# Tuning a nanobody against a Thermoplasmatota response regulator

The target is a two-component system response regulator from a Thermoplasmatota archaeon.

Target sequence: MKKIIAVDDELDLLFTIKKVIEYSNDDYKVTTIDSGKKLFQQLKKETPDLILLDIMMPVENGWEIHKKIKSTPEWSRIPIIFISSVVDDTSKRTAREMGDDYLEKPFTFDDLNTKIKNVLNKIK

Starting nanobody, numbered sequentially along the chain: EVQLVESGGGLVQAGGSLRLSCAASGSLSSISIAGWYRQAPGKQRVVVASILKSGEAYYSNSVKGRFTISRDNAKNTVYLQMNSLKPEDTAVYYCWLRTTSGEAYWGQGTQVTVSS

Co-folded model of the target and the binder:
């Protein structure tokens, strides 16, 4: 069973993401989280195989969250896919240089599932 | 108890159009998110469209540009406009929604059959 955490302040989008991913593969389990604080609480309990991380969130944006994860040795190897409504060439280049992946909103369900499959297959 | 009732399905020739409706019976709090999924015989369920509280819509690649999801919050009704239909769109189509109070509902499904 592959454990995926989806982090976004849009609860409706989290519900959609969970349905799309879990319908695509019975071996995937999605935990939905709507804040950085709740994410770090969850990471202390259990390490996921993948994090889907929204960039534009109130209080603590996705770049700040990503920095904390990568600077923490026990979490630094967790693969991250950024999700963003606002993507320019500079942001895409920055994500690529950091070795992470990205997905632009609005995304198609197939693109979401393909990104996840590619990342999870590379880990094994 | 609240039930979702789909309508608007049927038989249509390839290239044709159908408009699916999904109406909630009973009393609901406001719709937060709604969507459609389909299941063809012997195949897995596939989410085809979703619409968020904001009005932002999401689609599968197979229907993007041909299908449009919409809703009328005053009527607690969700729609799926299906244009340029293809035989591979043949399936039972189910609507689903989640309310602002967090309750989720799904319908009984409506058959769409696209003949070549």

All structures and outcomes described here are computed predictions, and none comes from an experiment.

## Step 1: S32H/W96K

Problem: What does S32H/W96K, in CDR1 and CDR3, do to the starting nanobody?

Solution: Predicted affinity is lower, so the start remains the parent sequence. There, S32 hydrogen-bonds to target D12, and W96 lies against target F15 and K19. The variant cannot be placed reliably, and neither mutation can be singled out.

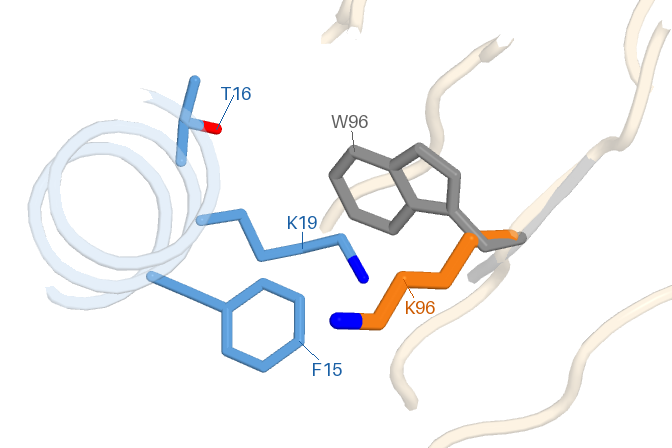
W96K overlaid on the earlier pose near target F15, T16 and K19, with the old side chain gray, the new one orange and target residues blue. Only one of the repeated predictions is pictured each time, with dashes for its possible hydrogen bonds; only those that persist from model to model count as bonds in the text.

## Step 2: Y59N

Problem: How does the CDR2 mutation Y59N fare?

Solution: The calculation favors it, and it is kept. Both residues make a backbone-to-backbone hydrogen bond with target F109. That bond needs no particular side chain and leaves the gain unexplained.

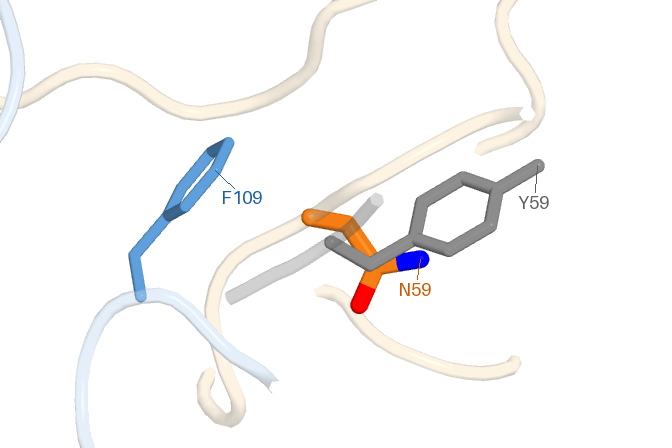
Y59N beside target F109.

## Step 3: L52P

Problem: What follows from placing proline in CDR2 with L52P?

Solution: Predicted affinity is far lower, and leucine stays. L52 rests against target D12, whereas the variant finds no convincing pose. Proline restricts the backbone and lacks an amide hydrogen, so it may distort the loop.

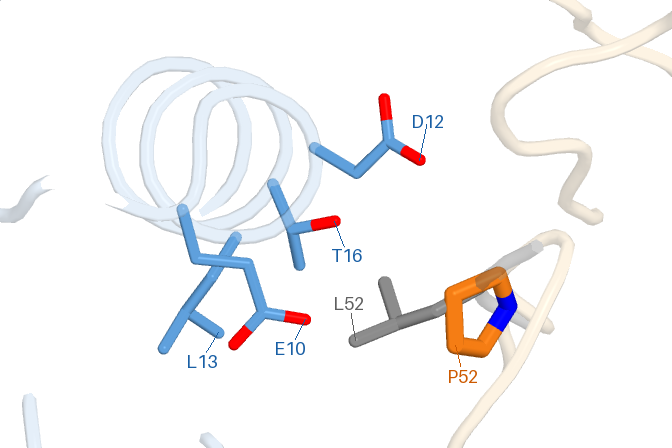
L52P overlaid on the earlier pose near target E10, D12, L13 and T16.

## Step 4: Y58M

Problem: What happens when Y58M swaps a CDR2 ring for a flexible chain?

Solution: It is strongly disfavored by the calculation and dropped. Y58 nestles against target L13, P106, F107 and F109; with methionine, the binding mode is uncertain. This nonpolar patch probably suits a broad, rigid ring.

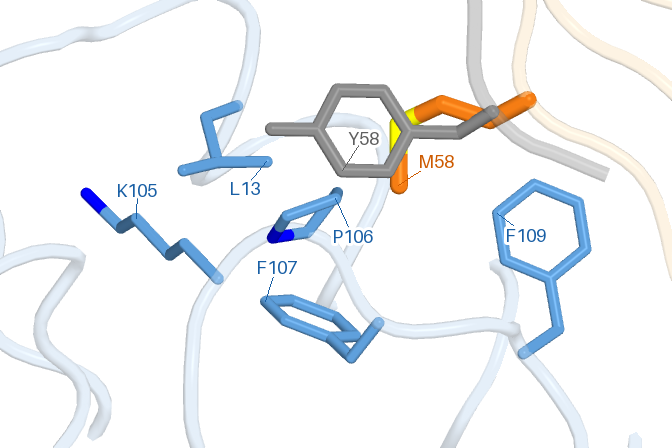
Y58M near target L13, P106, F107 and F109.

## Step 5: S32Y/S50A/Y58K

Problem: How does S32Y/S50A/Y58K, spanning CDR1 and CDR2, compare with the parent sequence?

Solution: It is far inferior by the score and is discarded. Beforehand, S32 bonds to target D12, S50 grazes target T16 and F109, and Y58 covers the nonpolar patch. No dependable pose emerges afterward. Charged lysine plausibly suits that patch poorly, though all three mutations could contribute.

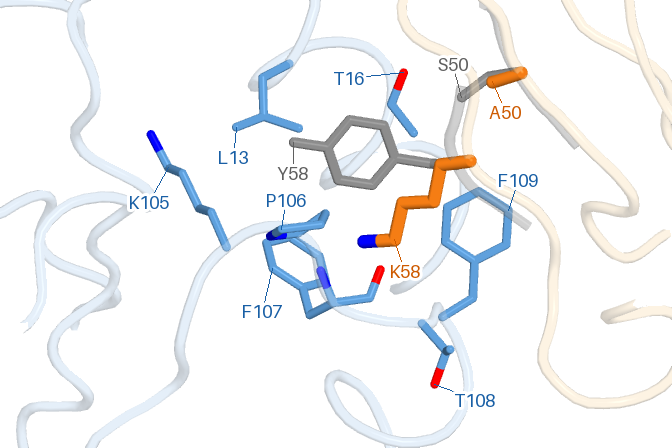
S50A/Y58K overlaid on the earlier pose near target L13, T16, P106, F107 and F109.

## Step 6: I33V/K53R

Problem: What comes of I33V/K53R, conservative swaps in CDR1 and CDR2?

Solution: The pair is predicted to boost binding and joins the parent sequence. I33 touches target D12, while V33 also meets target F15. K53 only brushes D12, whereas R53 forms a salt bridge and a backbone hydrogen bond with it. Binder S50 also settles against target T16. Better fit, charge pairing or both may be responsible.

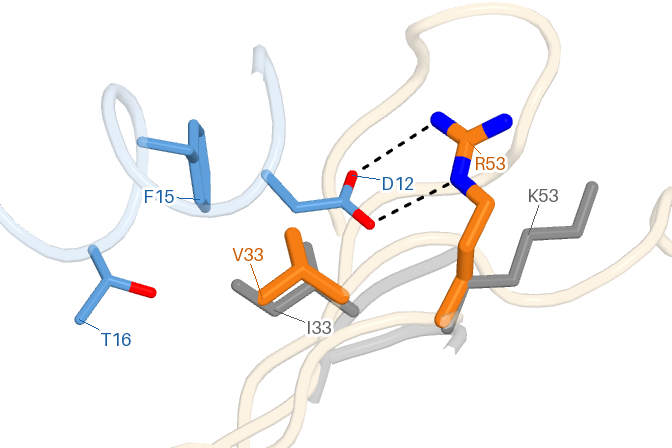
I33V/K53R near target D12, F15 and T16.

## Step 7: A57N/Y58V/N59T

Problem: What if three consecutive CDR2 residues change, as in A57N/Y58V/N59T?

Solution: Predicted affinity falls sharply, so the parent sequence stands. In it, A57 skims target P106, Y58 covers the nonpolar patch, and N59 bonds to the backbone of target F109. The variant's placement is unreliable. Losing the ring is a likely contributor, given step 4.

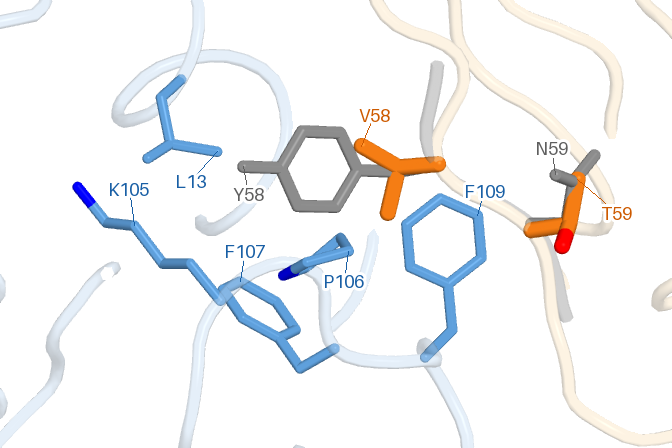
Y58V/N59T near target L13, P106, F107 and F109.

## Step 8: S32R

Problem: What does a positive charge in CDR1, from S32R, do?

Solution: It is predicted to diminish binding greatly, and serine stays. Serine's hydrogen bond to target D12 gives way to packing and a salt bridge with the same residue. These contacts do not explain the loss, a reminder that pairing charges guarantees nothing.

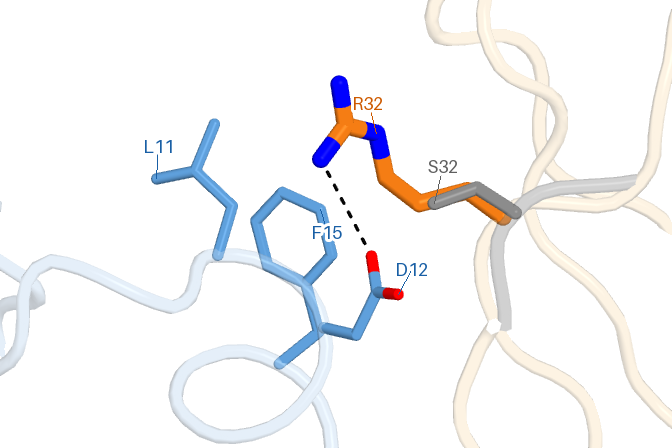
S32R near target L11, D12 and F15.

## Step 9: A104E

Problem: What does a negative charge in CDR3, from A104E, do?

Solution: Predicted affinity is higher, and the mutation is carried forward. Alanine scarcely reaches target F15, while glutamate lies against it. The longer side chain's methylene groups may give the ring more surface to meet.

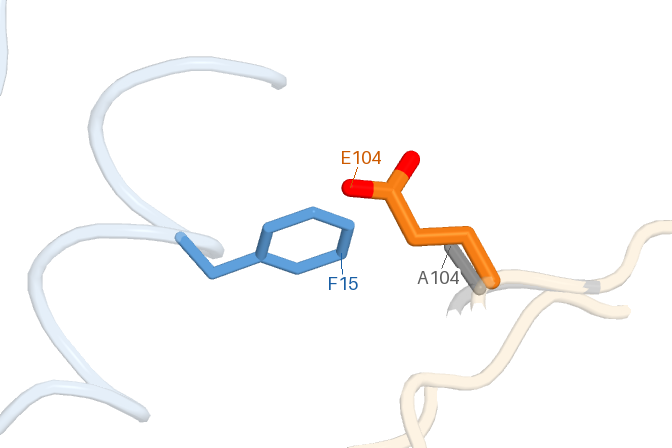
A104E beside target F15.

## Step 10: V33I/L52V

Problem: How does V33I/L52V, adding a carbon in CDR1 and removing one in CDR2, turn out?

Solution: The calculation strongly disfavors it, and neither mutation is kept. V33 contacts target D12 and F15, and L52 contacts target D12 and L13; the variant has no trustworthy pose. Since the starting design accommodates I33, shortening L52 is the likelier cause, though it is not tested alone.

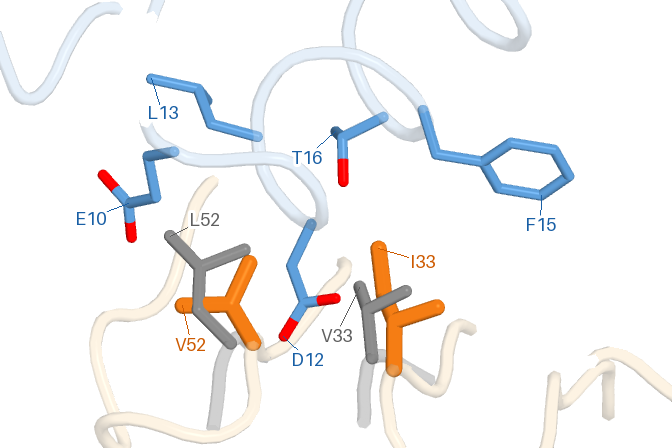
V33I/L52V near target D12, L13, F15 and T16.

## Step 11: E56T/N59Y/T100V

Problem: What is the effect of E56T/N59Y/T100V, across CDR2 and CDR3?

Solution: The variant is superior by the score and becomes the parent sequence. E56 sits near the similarly charged target E10, while T56 makes no lasting contact. Y59 retains the backbone bond to target F109, and position 100 has no stable contact before or after. Relief of repulsion is plausible, but no mutation is isolated.

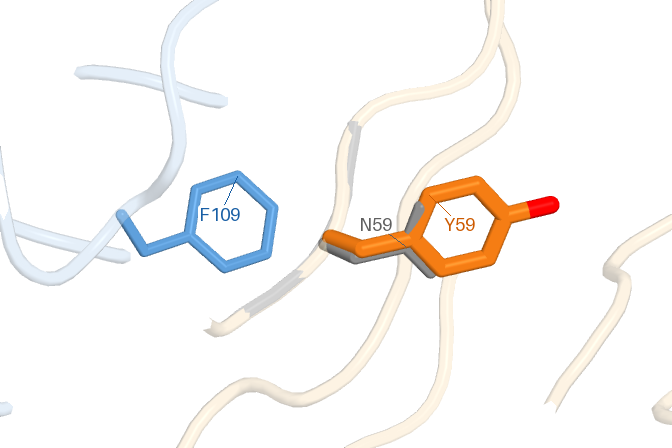
N59Y beside target F109.

## Step 12: S32N/S50Y/W96V

Problem: Where does S32N/S50Y/W96V, one mutation per CDR, lead?

Solution: Predicted affinity is about the same, and the parent sequence is retained. N32 loses serine's hydrogen bond to target D12, and V96 loses tryptophan's packing with target F15 and K19. Y50 gives up a hydrogen bond to target T16 but spreads across T16, V20 and F109. Binder E104 leaves F15 for a salt bridge with K19, and binder V47 leaves target Y23. Gains and losses may cancel.

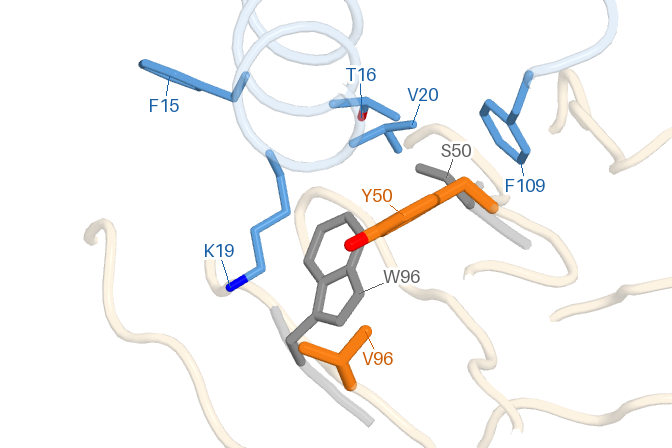
S50Y/W96V near target F15, T16, K19, V20 and F109.

## Step 13: A57T

Problem: How does the design respond to A57T in CDR2?

Solution: The calculation shows no clear preference, so alanine stays. Either residue only grazes target P106, suggesting that this side chain contributes little.

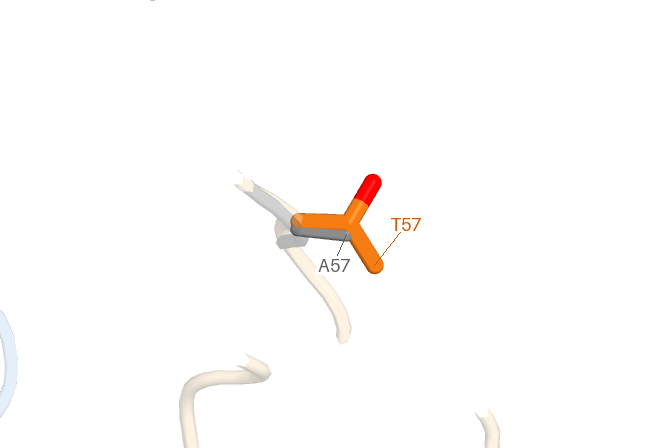
A57T, with no target residue close enough to draw.

## Step 14: V33W

Problem: What results when V33W puts a large ring in CDR1?

Solution: The variant is far inferior by the score and is set aside. Tryptophan keeps valine's contacts with target D12 and F15 and adds a hydrogen bond to target T16, but binder S50 loses its packing there. The bulk may disturb the neighboring fit.

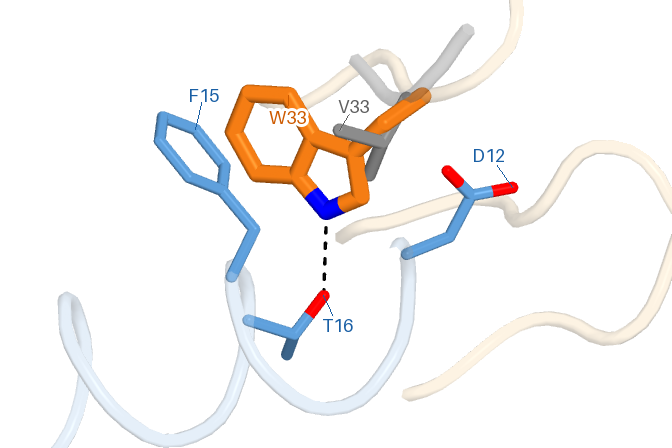
V33W near target D12, F15 and T16.

## Step 15: Y58V/W96S

Problem: What about smaller side chains in CDR2 and CDR3, with Y58V/W96S?

Solution: Predicted affinity is much lower, and both are dropped. Of tyrosine's partners, V58 keeps only target F109, while S96 lets go of target F15 and K19. Binder S32 and S50 lose their hydrogen bonds, and S50 its packing. New contacts, from binder E104 to target K19 and binder W106 to target Y23, apparently cannot compensate.

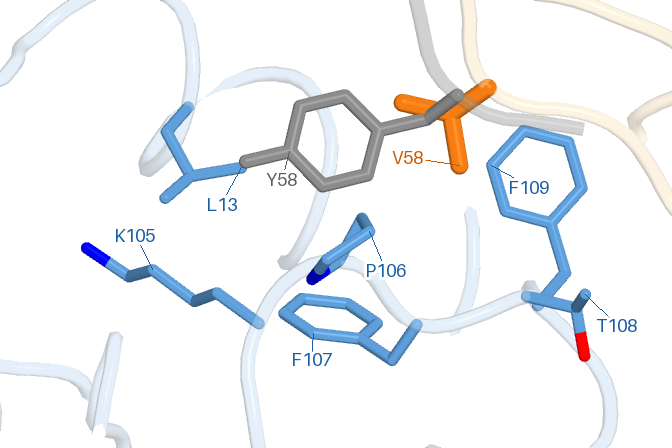
Y58V near target L13, P106, F107 and F109.

## Step 16: V33Y

Problem: How does the CDR1 mutation V33Y perform?

Solution: It is heavily disfavored by the calculation, and valine stays. Tyrosine still meets target D12 and F15, but binder S50 again loses its packing against target T16, suggesting limited room at position 33.

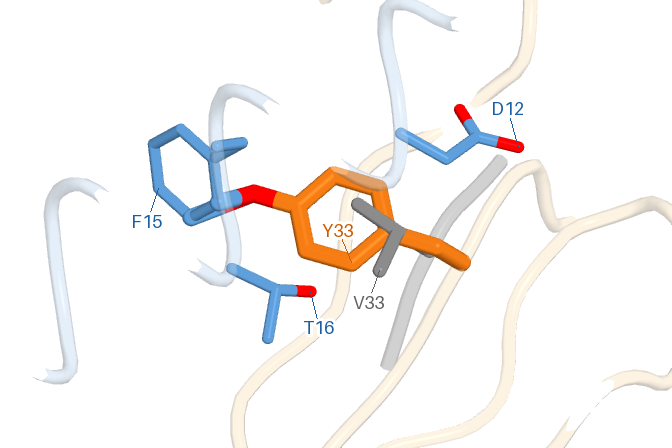
V33Y near target D12, F15 and T16.

## What this target wants

The best design carries I33V/K53R/E56T/T100V/A104E. Its predicted affinity is far higher than the start's, and its interface is modelled confidently.

Final sequence: EVQLVESGGGLVQAGGSLRLSCAASGSLSSISVAGWYRQAPGKQRVVVASILRSGTAYYSNSVKGRFTISRDNAKNTVYLQMNSLKPEDTAVYYCWLRTVSGEEYWGQGTQVTVSS

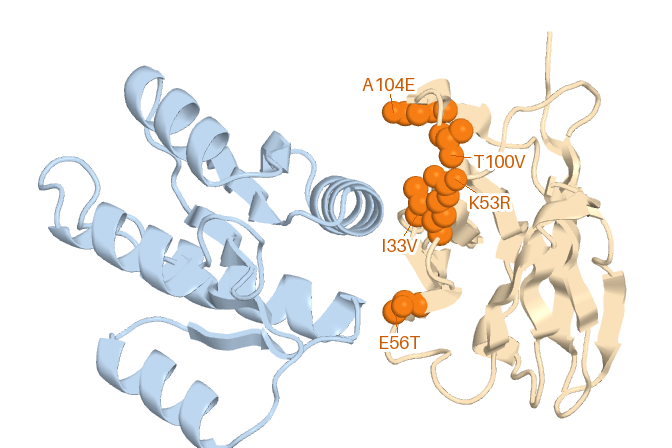
The final complex, with the target pale blue, the binder pale orange and side chains that differ from the start as orange spheres.

The predictions favor aromatic Y58 over target L13, P106, F107 and F109. Around target D12, they favor small, hydrogen-bonding S32, compact V33 and nonpolar L52, together with R53, which keeps its backbone bond but not its salt bridge in the final model.

Binder W96, R98 and E104 offer a ring or long side chains to target F15, and S50 hydrogen-bonds to target T16, although N32/Y50/V96 fares about equally. Framework Y37, R45 and V47 meet target Y23, and binder N61 meets target T108 and D110. Position 59 contributes through its backbone.

The calculations argue against replacing the ring at 58, large aromatics at 33, arginine at 32 and proline at 52. More tentatively, they discourage shortening L52 or placing a negative charge at 56.